Side-chain edits to a nanobody against a streptococcal 8-oxo-dGTP diphosphatase

The starting design is a 124-residue nanobody that sits across a helix and neighbouring loops of its target, the 8-oxo-dGTP diphosphatase of Streptococcus. All structures and binding outcomes described here are computed, and none is measured.

Target sequence: MSKNHFKLYAAVFPIIQDQNGNILLHRRQNTGYMDGFWDLAGTGHIDPNETATEALIRECQEELGIEIQAEALELIHTVHRTGQEDDFPYIYLYFKVSDFNGKPQIMEEKKNAELVWFAPDHLPDLMIEDRKIAILKALAGTIYQEWRT

Starting design: DVQLVESGGGLVQPGGSLRLSCAYSGSGYKIFIIDWYRQAPGKERELVAGIFFAPPGYADSTNYADSVKGRFTISRDSAKNTVYLQMNSLKPEDTAVYYCNAVAAPGVRVGQYWGQGTQVTVSS

Co-folded model of the target and the binder:
Amino acid sequence: MSKNHFKLYAAVFPIIQDQNGNILLHRRQNTGYMDGFWDLAGTGHIDPNETATEALIRECQEELGIEIQAEALELIHTVHRTGQEDDFPYIYLYFKVSDFNGKPQIMEEKKNAELVWFAPDHLPDLMIEDRKIAILKALAGTIYQEWRT
Amino acid sequence: DVQLVESGGGLVQPGGSLRLSCAYSGSGYKIFIIDWYRQAPGKERELVAGIFFAPPGYADSTNYADSVKGRFTISRDSAKNTVYLQMNSLKPEDTAVYYCNAVAAPGVRVGQYWGQGTQVTVSS
């Protein structure tokens, strides 16, 4: 019998900052999850045979139309989320993006209503709460969290 | 700068209760999160409980380490600028120095701020 190890999903989350340290967010629409709320843009799952940095670069190109070099990425925060009986556990990898080429724009207009820069101390009230917490802790230098539920 | 002062530590018997207070102050800073950490002798500092400050009219969000869930409760009194940690059913394993931590910022630089700590000793 083969041994089965516990498995979880992995997703990448870019904290993209402009020259003034503002963070790029998008307002979700037509996704079926937290629609109308602000979230990090350029997020997604790691695909088969992809590293975390490759996934982040791909997602940012697909969703925002920007080009990021791997050298501009720094892993600054990790969340192990385990939870609900109908919900799969995750590792969330948050990367600081220090540089990019191109102008961020909505490439998936059906799922993204707006794309806006926010100061970290004035993040919008209608924001996915665990994303807001993760961003604030990441920027404050916390490298790891666990979420249960 | 943000100032954090812990109080309420002491000696208590197993099964007893204590309430820790974290009084926070400072001008020109926005506090987003207050966490309680603890450090036992010879051990690494560990997160015990945290509270995320919600906007007015919304409930704060809380989280707990598995080892304290169901026994400890974190809460906030914004009128007194104080976060509490109610510790019930205390065990010898809860013996540690307890530290208050704030995540706060003016503008784009988010940072962490620590109190001096308060000793909790659970012993018969």
């Amino acid at each position: 019998m083969s041994k089965n190890h516990f498995k979880l999903y992995a997703a990448v989350f870019p904290i993209i900052q402009d020259q003034n340290g503002n963070i790029l967010l998008h307002r979700r629409q037509n996704t079926g999850y937290m629609d109308g709320f602000w979230d990090l843009a350029g997020t997604g799952h790691i695909d088969p045979n992809e590293t975390a940095t490759e996934a982040l670069i791909r997602e940012c190109q697909e969703e925002l139309g920007i080009e990021i070099q791997a050298e501009a990425l720094e892993l600054i925060h990790t969340v192990h989320r385990t939870g609900q009986e109908d919900d799969f556990p995750y590792i969330y990898l948050y990367f600081k993006v220090s540089d990019f080429n191109g102008k961020p724009q909505i490439m998936e207009e059906k799922k993204n209503a707006e794309l806006v820069w926010f100061a970290p101390d004035h993040l919008p009230d209608l924001m996915i709460e665990d994303r807001k917490i993760a961003i604030l802790k990441a920027l404050a230098g916390t490298i790891y969290q666990e979420w249960r539920t | 700068d943000v100032q954090l002062v812990e109080s309420g530590g002491g000696l208590v018997q197993p099964g007893g209760s204590l309430r820790l207070s974290c009084a926070y102050s400072g001008s020109g800073y926005k506090i987003f999160i207050i966490d309680w950490y603890r450090q036992a002798p010879g051990k690494e500092r560990e997160l015990v409980a945290g509270i995320f400050f919600a906007p007015p009219g919304y409930a704060d969000s809380t989280n707990y380490a598995d080892s304290v869930k169901g026994r400890f409760t974190i809460s906030r009194d914004s009128a007194k600028n104080t976060v509490y940690l109610q510790m019930n059913s205390l065990k010898p394993e809860d013996t540690a120095v307890y530290y208050c931590n704030a995540v706060a910022a003016p503008g784009v630089r988010v940072g962490q701020y620590w109190g001096q700590g308060t000793q909790v000793t659970v012993s018969s």

Residues are numbered sequentially along each chain, without an antibody numbering scheme. The binder's F32 and I33 (CDR1), F52 (CDR2), and V103 and V110 (CDR3) cover the target helix from E129 to A140. Around them, binder D35 and D66 form salt bridges with target K137 and R148, respectively, while binder S61 and Q112 hydrogen-bond to target E129 and T142. Each step edits the binder and is compared with its parent, the best design up to that point.

1. V103→F + G107→Y is predicted to bind much more weakly. In the parent, V103 rests on target L136 and A140, and G107 grazes target D121. The variant cannot be placed reliably, so crowding by either ring is only a possible explanation.

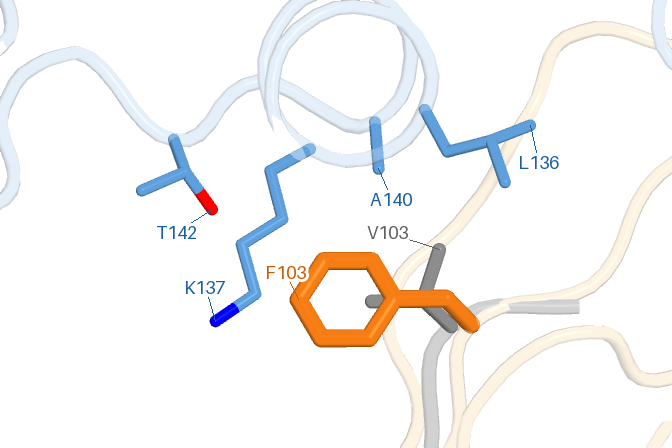
Binder V103→F beside target L136, K137, A140 and T142, with the old side chain gray, the new one orange and target residues blue. Dashes in these pictures mark polar contacts in a single prediction; the text follows the consensus of the predictions, so the two can differ.

2. With F52→I, computed binding falls sharply. The phenylalanine spans target E129, K132 and I133, whereas isoleucine keeps only I133. Packing is also lost between binder D66 and target R148, and binder V103 and target A140. A side chain that branches next to the backbone may cover this patch poorly.

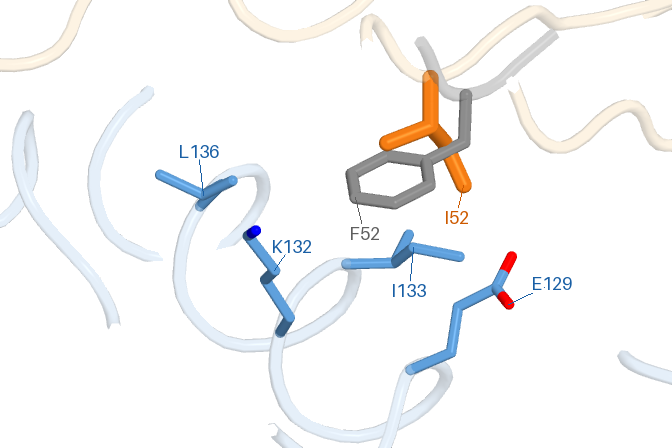
Binder F52→I with target E129, K132, I133 and L136.

3. F52→W sends computed binding far down. No dependable pose emerges to show what replaces the packing on target E129, K132 and I133; the indole may be too large for this spot.

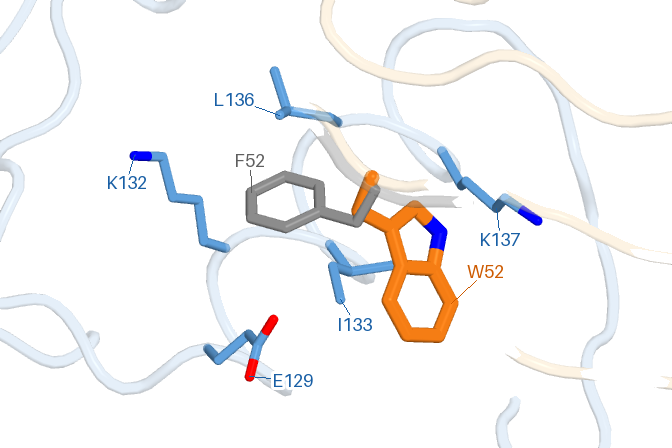
Binder F52→W with target E129, K132, I133, L136 and K137.

4. F32→W is predicted to bind more tightly and becomes the parent. Tryptophan keeps the contacts with target D121 and L136, reaches target L123 and K132, and hydrogen-bonds to the backbone of target P120. Its broader ring and NH donor plausibly suit a site that combines nonpolar surface with accessible backbone. Nearby, binder A105 settles against target P120 and D121, and binder K30 trades its hydrogen bond to the D121 backbone for packing.

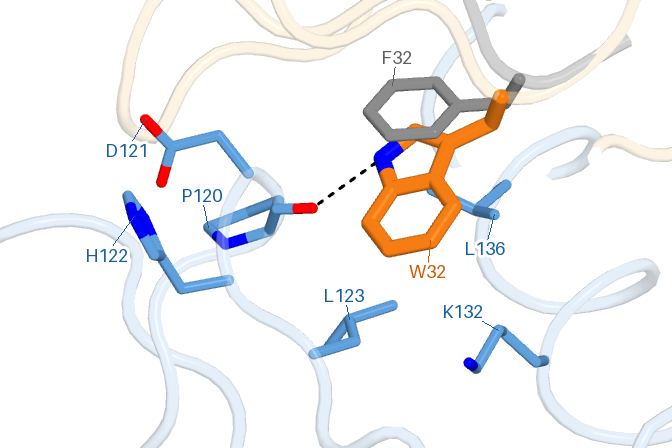
Binder F32→W with target P120, D121, H122, L123, K132 and L136.

5. Computed binding goes down with F52→Y + Q112→L. Tyrosine retains the phenylalanine's contacts and adds a hydrogen bond to target K132. Leucine still lies against target A140 but cannot make glutamine's hydrogen bonds to that residue's backbone and to target T142. Binder V103 also loses target A140. The missing bonds may outweigh the new one, although the edits are not separated.

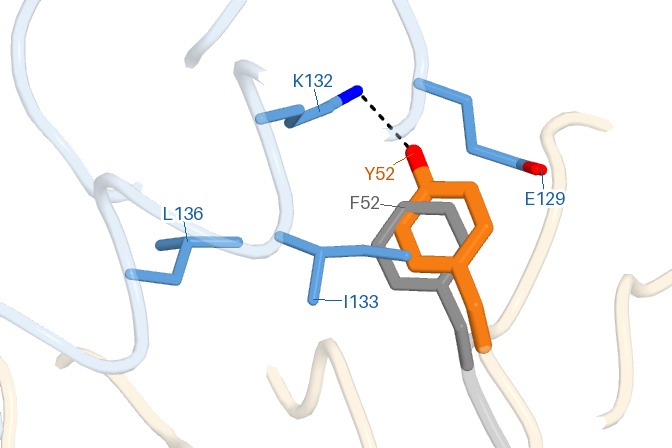
Binder F52→Y with target E129, K132, I133 and L136.

6. The CDR3 pair V103→L + G111→S is predicted to bind far more weakly. Leucine adds target K137 to valine's contacts with L136 and A140, while serine, like glycine, only brushes A140. Binder Q112 loses its packing there. These modest shifts do not explain so large a drop.

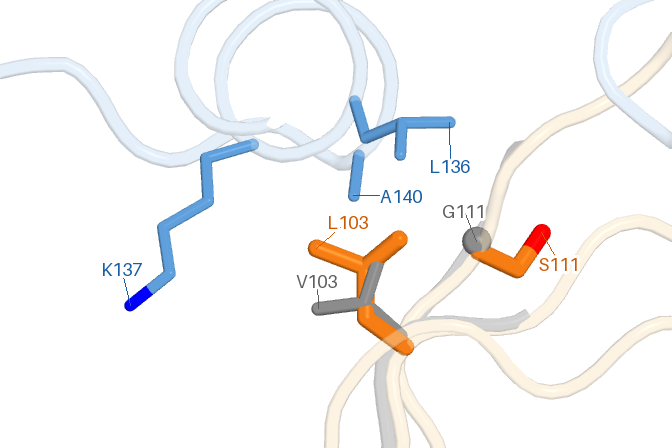
Binder V103→L + G111→S with target L136, K137 and A140.

7. Y58→L leaves computed binding essentially unchanged, and the parent is kept. This CDR2 tyrosine only skims target L126 and leucine makes no lasting contact, as expected of a peripheral position.

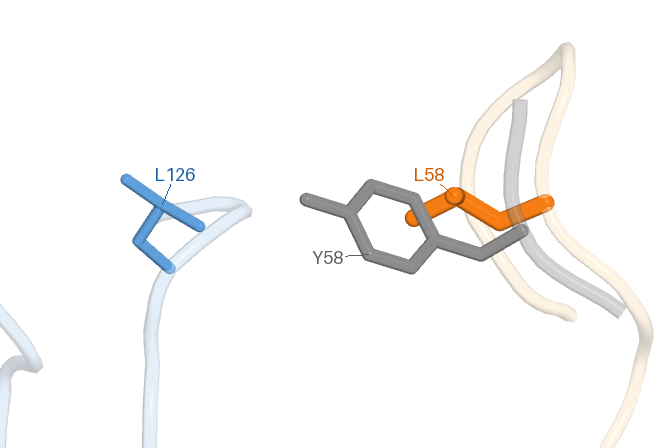
Binder Y58→L with target L126.

8. For F52→Y + G107→N, computed binding drops steeply, and the pose is uncertain. In the current parent, F52 lies on the target helix and the backbone of G107 hydrogen-bonds to target D121. Tyrosine 52 is compatible with a defined pose in step 5, so suspicion falls on the asparagine, which may disfavor a loop shape that glycine allows.

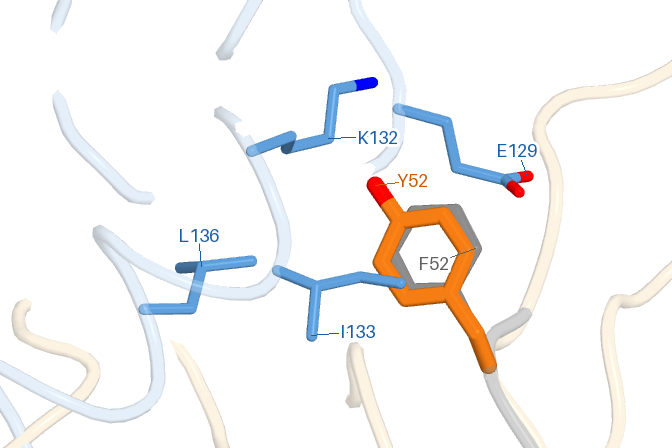
Binder F52→Y, laid onto the earlier design's pose, with target E129, K132, I133 and L136.

9. V110→F is predicted to bind much more weakly. The ring keeps valine's contacts with target P120, L136, L139 and A140 and adds D121. However, binder W32 loses its hydrogen bond to target P120 and its packing on L123, and binder K30 comes off target D121. The added bulk seems to disturb the tryptophan's fit.

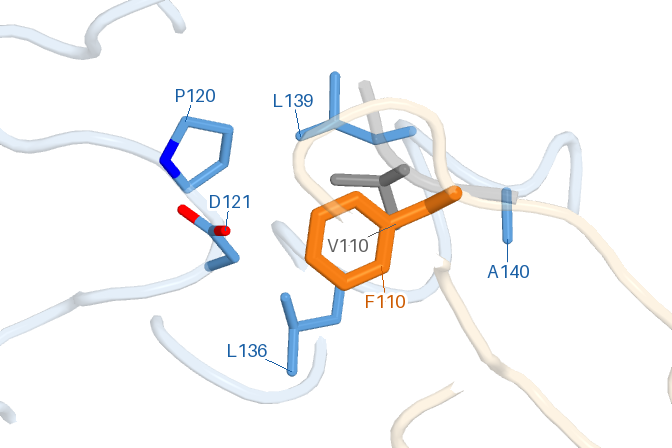
Binder V110→F with target P120, D121, L136, L139 and A140.

10. D35→H + F52→H greatly lowers computed binding and yields no trustworthy pose. Histidine lacks the negative charge with which D35 pairs with target K137, and it is more polar than the phenylalanine lying on target I133. Either change could be responsible.

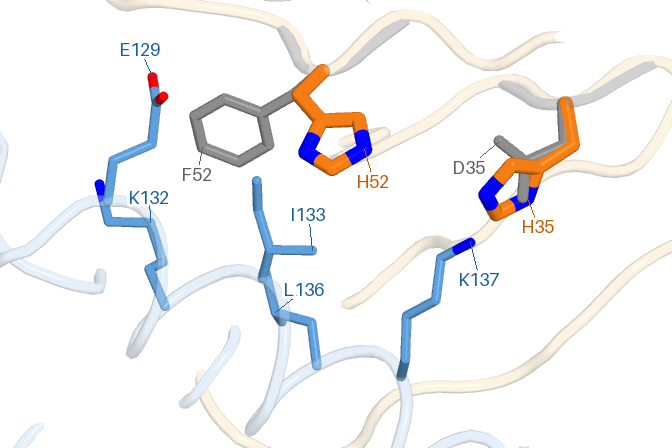
Binder D35→H + F52→H, laid onto the earlier design's pose, with target E129, K132, I133, L136 and K137.

11. After P55→L + G111→T, computed binding is far lower. Leucine meets target D125 as proline does, and position 111 stays at the fringe of target A140. Only the contact of binder V108 with target G21 disappears, leaving the size of the loss unexplained, though replacing proline or glycine can alter loop shape.

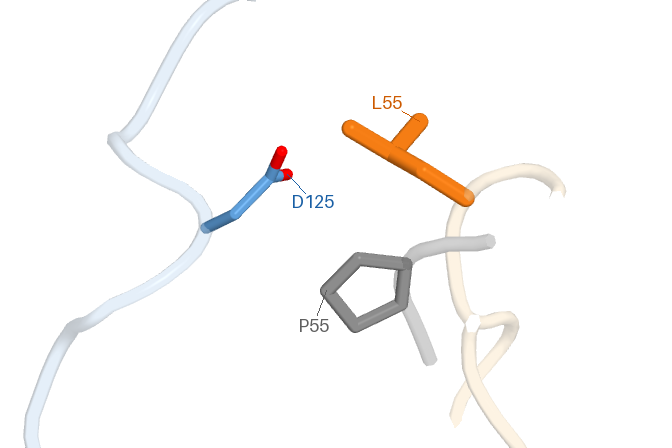
Binder P55→L with target D125.

12. I33→Y + F52→V is predicted to bind far more weakly, with no reliable placement. Tyrosine may be too bulky where I33 meets target K137, and valine may be too short to span target E129, K132 and I133. Their effects cannot be told apart.

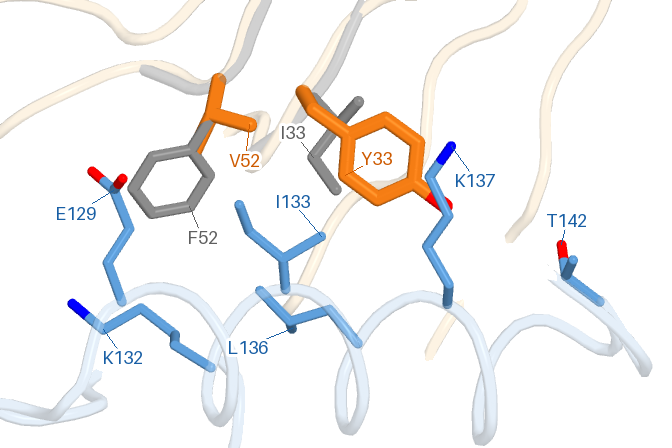
Binder I33→Y + F52→V, laid onto the earlier design's pose, with target E129, K132, I133, L136, K137 and T142.

13. With F52→L, computed binding goes up, and the edit is carried forward. Leucine preserves the packing on target E129, K132 and I133, while binder I33 gains target L136 and binder V103 loses target A140. Leucine branches farther from the backbone than isoleucine, which may let it cover the whole patch with less bulk than a ring.

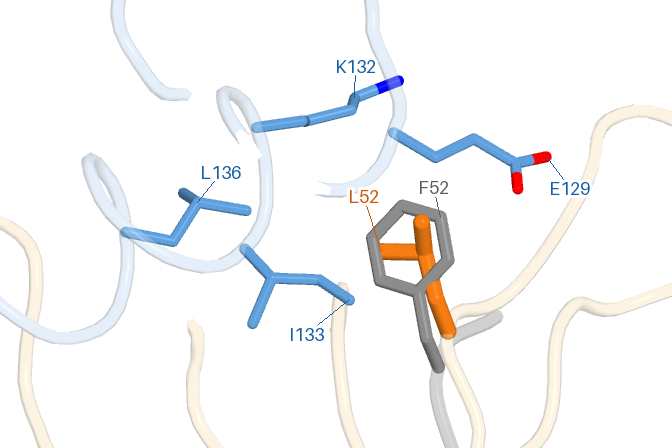
Binder F52→L with target E129, K132, I133 and L136.

14. K30→R makes no appreciable difference to computed binding, so the parent stands. Both side chains are long and positively charged, and both lie against target D121.

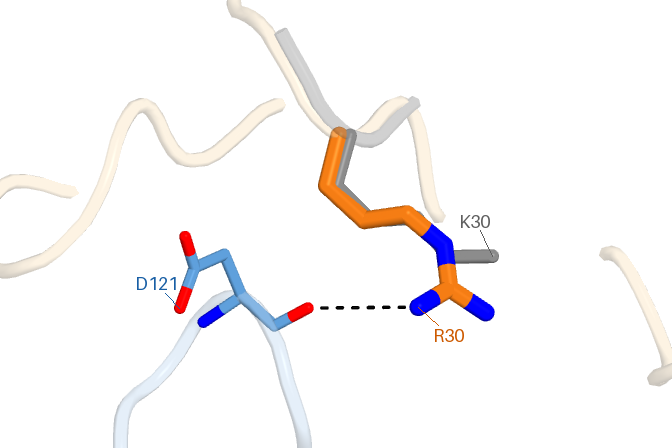
Binder K30→R with target D121.

15. G107→L + V110→L is predicted to bind more weakly. L110 meets the same target residues as valine, but L107 gives up glycine's backbone hydrogen bonds with target D121, a plausible cost that is not isolated here. Binder L52 also loses target K132. A new hydrogen bond from binder K69 to the target R148 backbone and renewed packing of binder V103 on target A140 apparently fail to compensate.

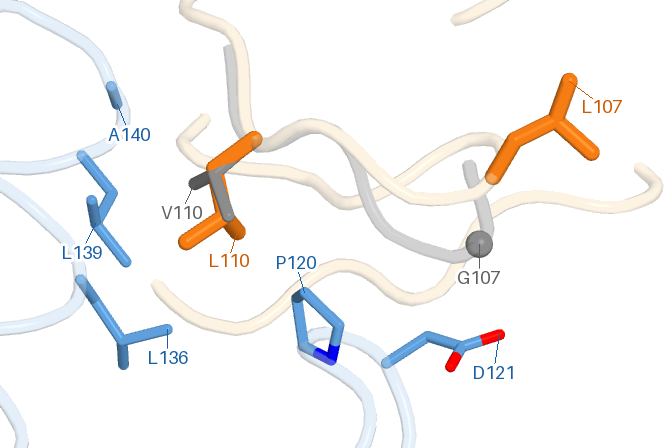
Binder G107→L + V110→L with target P120, D121, L136, L139 and A140.

16. A105→V + V110→G brings a large fall in computed binding. V105 keeps alanine's contacts with target P120 and D121, but G110 loses target P120 and L136 and scarcely reaches L139 and A140. Binder G107 no longer hydrogen-bonds to target D121, and binder V108 leaves target N20. Lost nonpolar packing and a shifted CDR3 may both contribute.

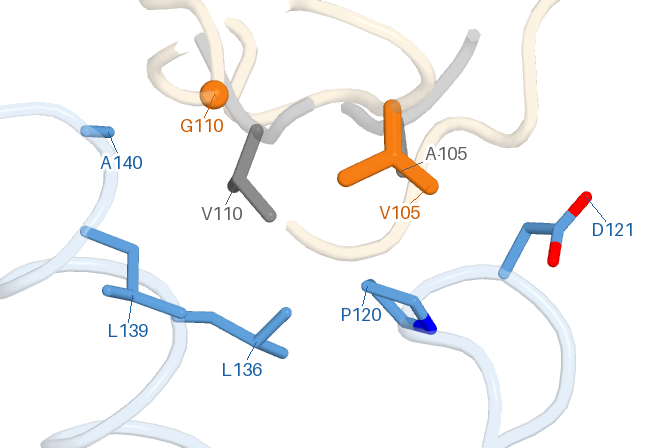
Binder A105→V + V110→G with target P120, D121, L136, L139 and A140.

17. K30→R + P106→R is predicted to bind more tightly, and both edits are kept. R30 lies against target D121 as lysine does, R106 lightly touches D121 where proline has no steady contact, and binder V108 gains target N22. Since K30→R alone is neutral, the gain probably comes from P106→R or from the combination, perhaps through extra positive charge near the aspartate or a freer loop.

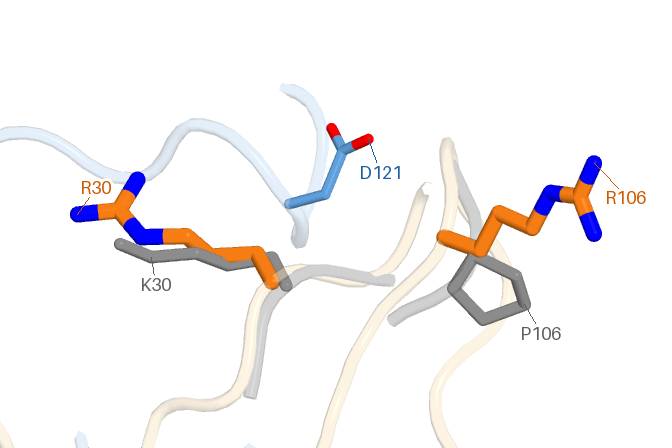
Binder K30→R + P106→R with target D121.

The best design overall carries K30→R + F32→W + F52→L + P106→R. It is predicted to bind much more tightly than the starting design, and its interface is modelled with confidence.

Final design: DVQLVESGGGLVQPGGSLRLSCAYSGSGYRIWIIDWYRQAPGKERELVAGILFAPPGYADSTNYADSVKGRFTISRDSAKNTVYLQMNSLKPEDTAVYYCNAVAARGVRVGQYWGQGTQVTVSS

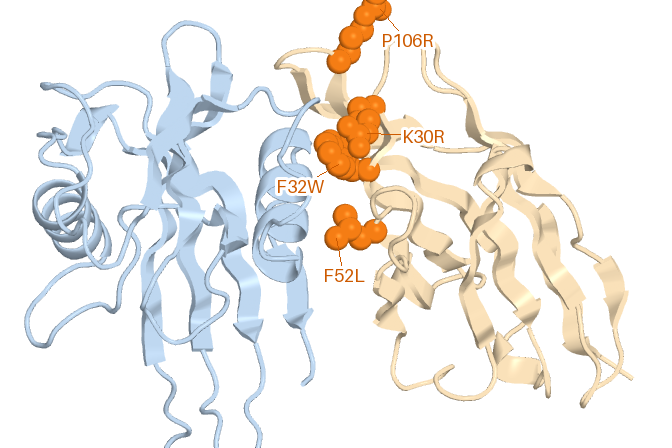
The whole final complex, with the target pale blue, the binder pale orange and the side chains that differ from the start as orange spheres.

Against this target, the predictions favor moderately sized aliphatic side chains along the helix: binder L52 on target E129, K132 and I133, and binder I33, V103 and V110 around target L136. A large ring is favored at binder position 32, where tryptophan bridges the helix and the target P120–L123 loop and hydrogen-bonds to that loop's backbone. Near target D121, the best design has arginines at 30 and 106 and glycine at 107. It also retains the acidic D35 and D66 opposite target K137 and R148, and the polar S61 and Q112 opposite target E129 and T142.

The predictions disfavor isoleucine or tryptophan at binder position 52 and phenylalanine at 110. Paired edits argue, less directly, against enlarging binder I33 or V103, removing the side chain of V110, or replacing D35, P55, G107, G111 or Q112. An added contact does not ensure tighter predicted binding, especially when it comes at the expense of a neighbour's fit.